Editing a minibinder against a bacterial NUDIX hydrolase

The target is a bacterial NUDIX hydrolase: MKLFKQDAKKKWLKSLPSRVSSAAMILENEVGQILIVKANYKPHWTLPGGVVDPGETPKEAAIRETFEEVGVRLDPRKVAFVAVINRKSDIADTYQFLFKAVLRKGALREIVLQATEIDEYALVTRAQVATKDRYYGKVIEHWAAGRTGYLEQTFGRGDA

The starting binder is: MDDIEEFKEAMRRLWEAKKLRRSAREKLEQSGNGRDRKIYGAAIEELEREIEAAQKTMAELSEKYEELADFLI

Folding the sequences together gives this model.
């Protein structure tokens, strides 16, 4: 496959007004621990997740990314919406969708990490997620306190 | 900011490569003949190198600008 002639398409697509959307999954086991992953290219732990592709809903993306990154298959009927976060920064505005599902005890035997991208996983408490995940930590605190729905996160250069 | 635009372009390349890799994996899974399986396997390997290169670029720029690390999804 050659990408040379796609440069003109890339410029045209970059000119269109759009926002990147991503989706992530809170996988919580029977004792309240949440699965987080450490990607080899990231400086921090986070939830399984990724960019929402054309033709996907955010829920479908969260389910797909969970399977790709950690090998866990989820029943879409048992996946619940948690929040959509309008994330505003000096760099970009993005929409981040957050869902949750049960990580069944047997599912731990099925974990297969995406070896070229994910170094390890851990099961941590809700409070530990807030300290380990710079991205979702505050949202998880709000979710644990019973808040769901539309949320805003604002970042500036000094907020990091 | 040239570095921010480079980061955004790497993100776009990463997303496109992951999308193509997913398609190739589906075709590999559905393939019944060894020749097609070899073709799709080679495509997956090349796309994985493209993914790694884009991820490396994004990680390097996020070391320079800490706020970019928050976009490494």

All structures and outcomes here are computed predictions, untested by experiment.

The first candidate, E66P, replaces a glutamate in binder helix 3 that only grazes target R134. Does predicted binding survive intact? Yes, intact. Proline makes no lasting target contact, and binder E67 loses touch with target I91, so both old contacts seem dispensable. The starting design remains the incumbent.

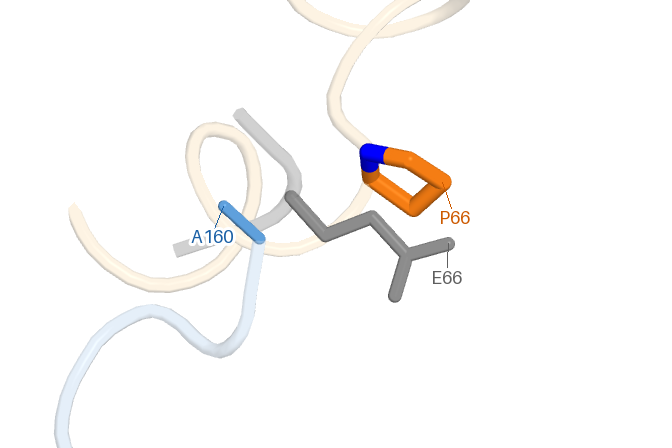
E66P is shown with target A160, with the old side chain gray, the new one orange and the target residue blue. The close-ups each come from a single predicted structure, whose polar contacts are dashed; a bond that most other predictions lack is treated as absent in the text.

A59L enlarges a helix 2 alanine that rests against target Y41. What is the predicted consequence for binding? None. Leucine meets the same tyrosine, so there appears to be room for it but little reward. The edit is not kept.

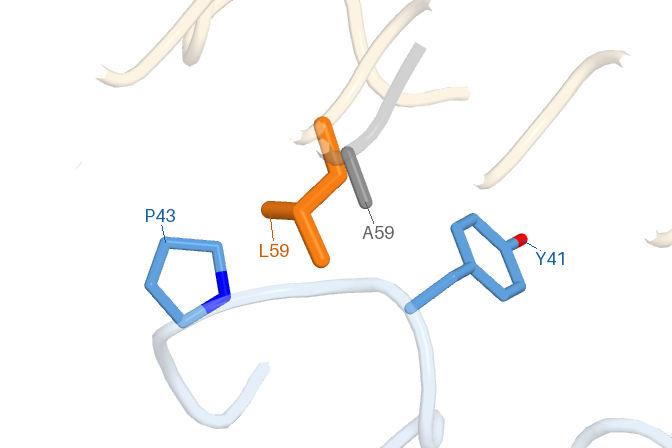
A59L is shown with target Y41 and P43.

D70S+F71Y alters helix 3, where D70 forms salt bridges with target R87 and R134, and F71 touches target T94. True or false: compared with the incumbent, predicted binding changes very little. True. Serine gives up the salt bridges, while tyrosine hydrogen-bonds to target S89 and the A92 backbone. Loss and gain may cancel, and the incumbent stays.

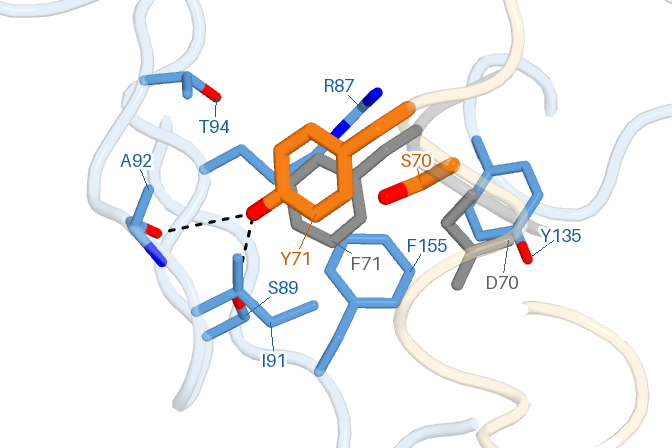
D70S+F71Y is shown with target R87, S89, A92 and T94.

E5K+K19R changes helix 1, where E5 has no stable target contact and K19 brushes target D53 and P54. Does the pair favor binding or disfavor it? Neither, the prediction suggests. K5 stays out of contact and R19 is as loosely engaged as the lysine, which probably explains the tie. Neither edit is adopted.

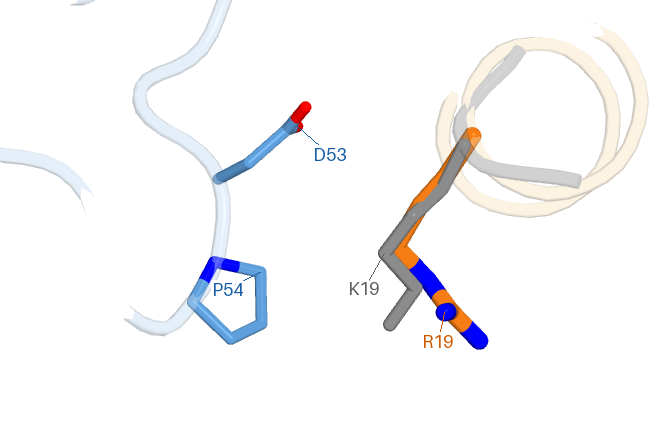
K19R is shown with target D53 and P54.

M58I replaces a helix 2 methionine with no lasting hold on the target. Does it damage binding? It doesn't; predicted binding improves. Isoleucine settles against target Y41, as does binder L14, and binder R21 gains a hydrogen bond to target T116, although some contacts with target I91 and T94 lapse. The branched side chain may help form a hydrophobic seat for the tyrosine ring. This candidate becomes the incumbent.

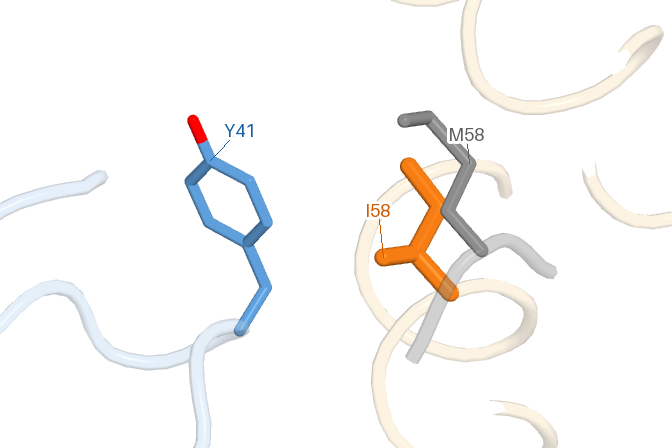
M58I is shown with target Y41.

Q55E puts a charge on a helix 2 position where glutamine lies against target Y41. Does predicted binding survive intact? No, it weakens. Glutamate still meets the ring but sits near target E117, and the contacts from binder I58 to target Y41 and binder R21 to target T116 drop out. Repulsion between the carboxylates is a likely cause, and Q55 stays.

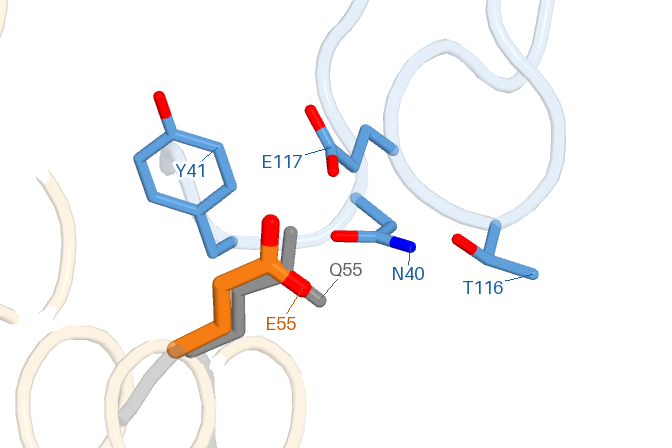
Q55E is shown with target N40, Y41, T116 and E117.

L68W+A69N enlarges helix 3 residues that touch target I91 and P43, respectively. What verdict describes the predicted effect on binding? None. Each replacement keeps the same partner, and binder F7 also reaches target I91. These positions seem to tolerate bulk without profiting from it, so the incumbent stands.

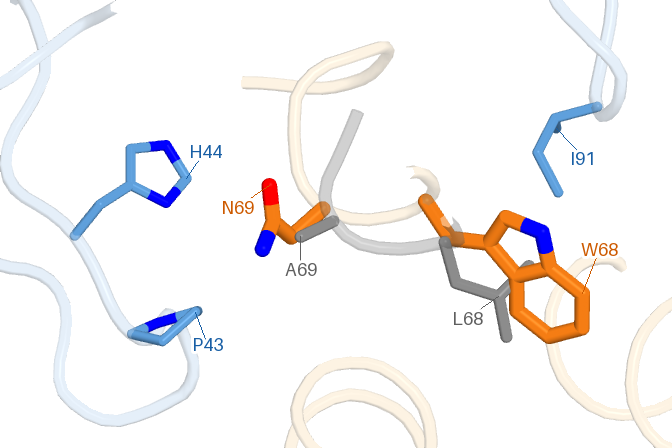
L68W+A69N is shown with target P43, H44 and I91.

S62K+E67D changes a helix 2 serine that skims target P43 and a helix 3 glutamate that skims target I91. True or false: predicted binding changes very little. False; it deteriorates sharply. The binder can no longer be placed reliably on the target, so no contacts can explain the loss or single out either edit. Both are discarded.

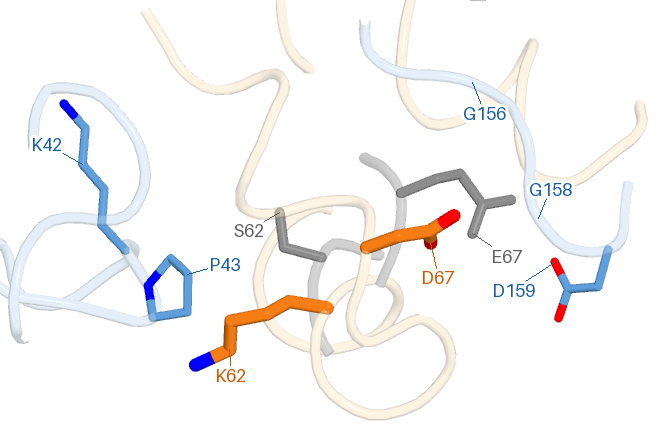
S62K+E67D is shown with target K42, P43, G156, G158 and D159.

R22Y+I58Y replaces a helix 1 arginine that forms salt bridges with target D53 and E68, along with the isoleucine beside target Y41. Does the pair favor predicted binding or disfavor it? It disfavors it. Binder Y22 touches target E68, binder Y58 touches target Y41 and K42, and the binder shifts position. Losing the salt bridges is a plausible cause, though the larger ring at 58 may contribute. The incumbent is unchanged.

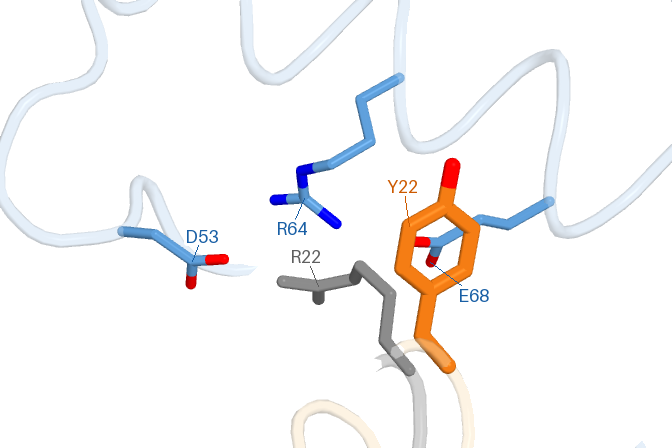
R22Y is shown with target D53, R64 and E68.

D70H+F71L returns to helix 3. In the incumbent, D70 pairs with target R134, hydrogen-bonds to Y135 and touches F155, while binder F71 lies against target I91 and A92. Do these edits damage binding? They don't; predicted binding improves greatly. Histidine nestles against target S89, Y135 and F155, keeps a hydrogen bond to Y135 and makes backbone hydrogen bonds with R87 and Y135. Leucine retains the phenylalanine's partners. A polar ring may suit this partly aromatic patch, but neither edit can be credited alone. Both enter the incumbent.

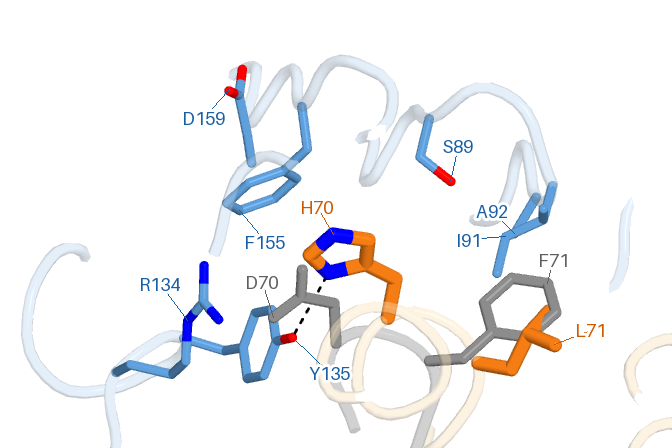
D70H+F71L is shown with target S89, I91, A92, R134, Y135 and F155.

L71V+I73F shortens the leucine on target I91 and A92 and enlarges the binder's terminal isoleucine, which contacts target V20, S22, V51 and T94. Does predicted binding survive intact? No, it weakens. Phenylalanine keeps those partners and adds a backbone hydrogen bond with target K42, but valine misses target A92, and binder H70 loses a hydrogen bond to target Y135. The reshaped tail may sit less snugly, and the pair is dropped.

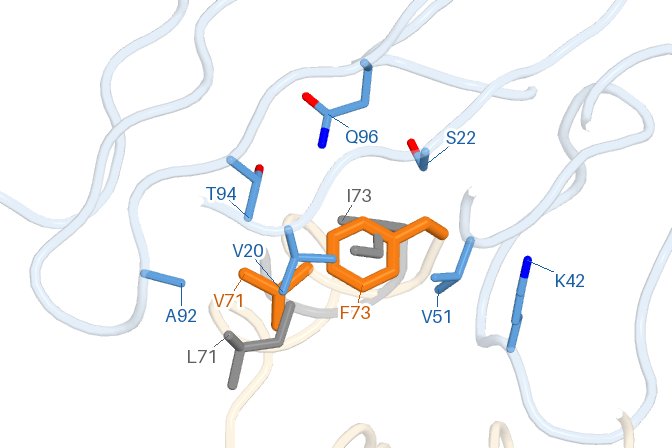
L71V+I73F is shown with target V20, S22, K42, V51, A92 and T94.

A59F puts an aromatic ring in place of the helix 2 alanine touching target Y41. What is the predicted consequence for binding? Decline. Phenylalanine meets the same tyrosine, so the contacts do not explain the result. Since leucine is tolerated here, the rigid ring may simply be harder to accommodate. A59 stays.

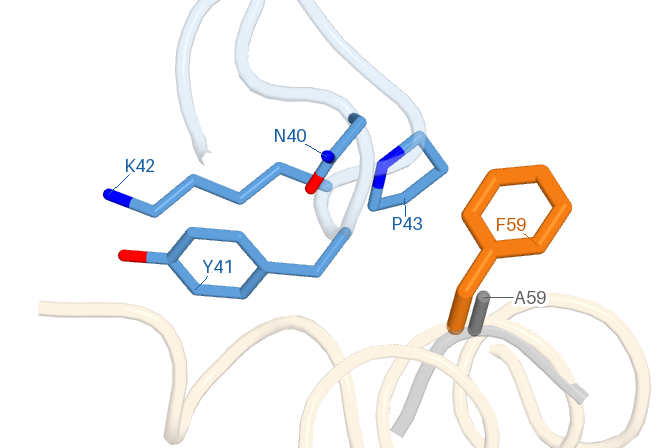
A59F is shown with target N40, Y41, K42 and P43.

L14H+K19R edits helix 1, where L14 leans on target Y41 and K19 just reaches target P54. True or false: predicted binding changes very little. False; it improves. Histidine keeps the tyrosine contact, and arginine now forms a salt bridge with target D53. Binder E48 gains a hydrogen bond to target T116, while binder K18 loses its bridge to target E117. The new salt bridge may help, but K19R brings no gain alongside E5K, so any benefit seems to depend on H14 or the other adopted edits. This candidate becomes the incumbent.

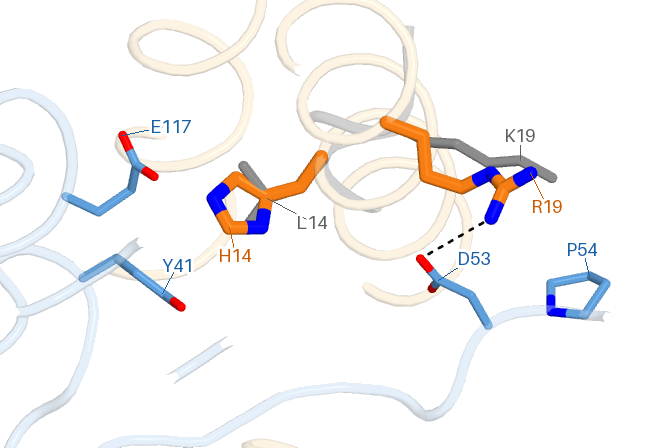
L14H+K19R is shown with target Y41, D53, P54 and E117.

E52N+A69S changes a helix 2 glutamate resting on target T116 and a helix 3 alanine in faint contact with target P43 and Y135. Does the pair favor predicted binding or disfavor it? Neither, it seems. Asparagine largely lets go of the threonine, while serine makes a backbone hydrogen bond with target Y135. These small changes may offset each other, and the incumbent holds.

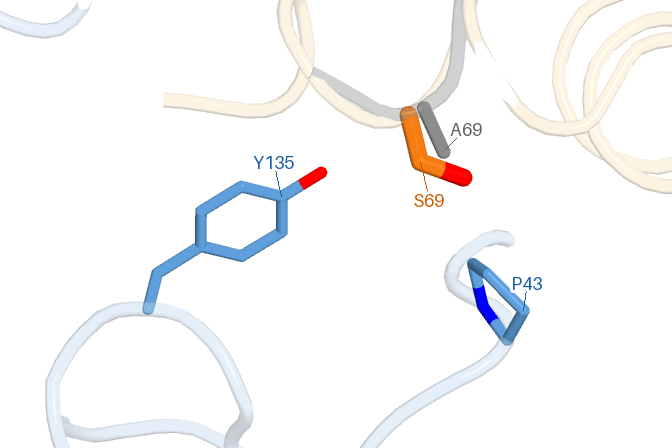
A69S is shown with target P43 and Y135.

Q55G+A59L alters helix 2 residues that both touch target Y41. The glutamine also contacts target E117 and hydrogen-bonds to N40 and the T116 backbone. Do the edits damage binding? They don't; predicted binding is stable. Glycine keeps only a glancing contact with the tyrosine, while leucine spreads across target Y41, K42 and P43, perhaps making up for the lost hydrogen bonds. The pair is not carried forward.

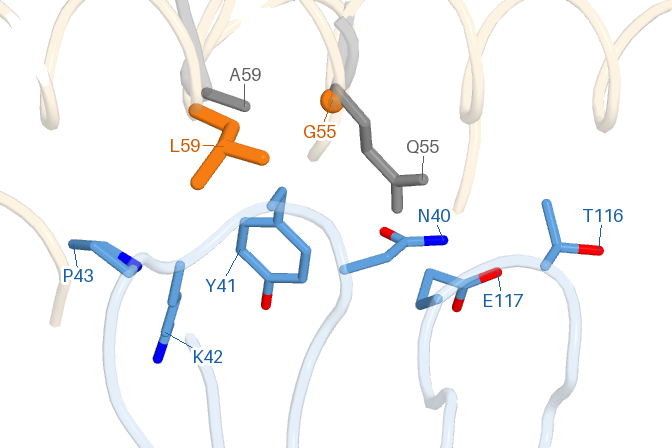
Q55G+A59L is shown with target N40, Y41, K42, P43 and T116.

Q55W+E67Y replaces that same hydrogen-bonding glutamine and the helix 3 glutamate that grazes target I91. Does predicted binding survive intact? No, it weakens severely. Tyrosine reaches target I91, G156 and R157, but tryptophan retains only target Y41, and binder E48 and R21 lose target T116 and Q114, respectively. Bulk at 55 may disturb the fit against that target loop, though E67Y could share the blame. Both edits are discarded.

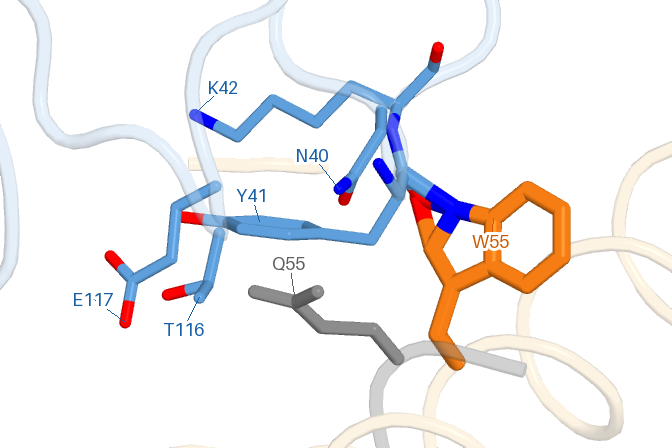
Q55W is shown with target N40, Y41, T116 and E117.

The best design overall, predicted to bind far better than the start, carries L14H+K19R+M58I+D70H+F71L: MDDIEEFKEAMRRHWEAKRLRRSAREKLEQSGNGRDRKIYGAAIEELEREIEAAQKTIAELSEKYEELAHLLI

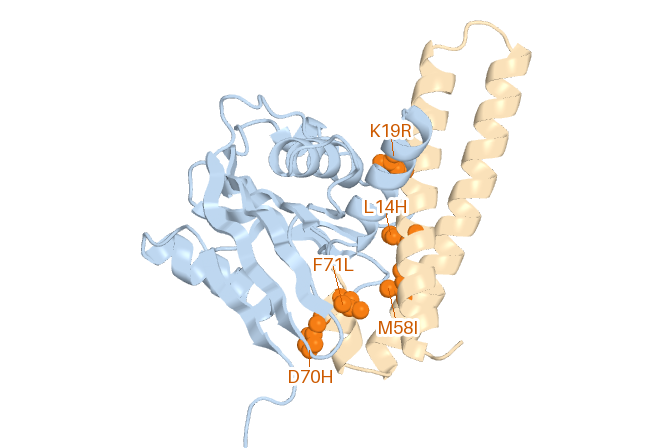
The final complex is shown with the target pale blue, the binder pale orange and the side chains changed by L14H+K19R+M58I+D70H+F71L as orange spheres.

The predictions favor a binder that surrounds target Y41 with small or medium side chains: H14, Q55, A59 and the branched, hydrophobic I58, the only adopted edit shown to help by itself. Neutral, polar Q55 also supplies hydrogen bonds, although glycine is tolerated there alongside L59. On helix 1, arginines at 19, 21 and 22 complement the target's acidic D53, E68 and E117, while binder W15 covers target V51 and P54. At the binder's C-terminal end, the favored combination is a polar ring at 70 against target Y135 and F155, leucine at 71 against target I91 and A92, and isoleucine at 73 against target V20, S22 and V51.

The predictions argue against a negative charge at binder position 55 and phenylalanine at 59. They also disfavor R22Y+I58Y, L71V+I73F and especially S62K+E67D and Q55W+E67Y, though the responsible edit within each pair remains unknown.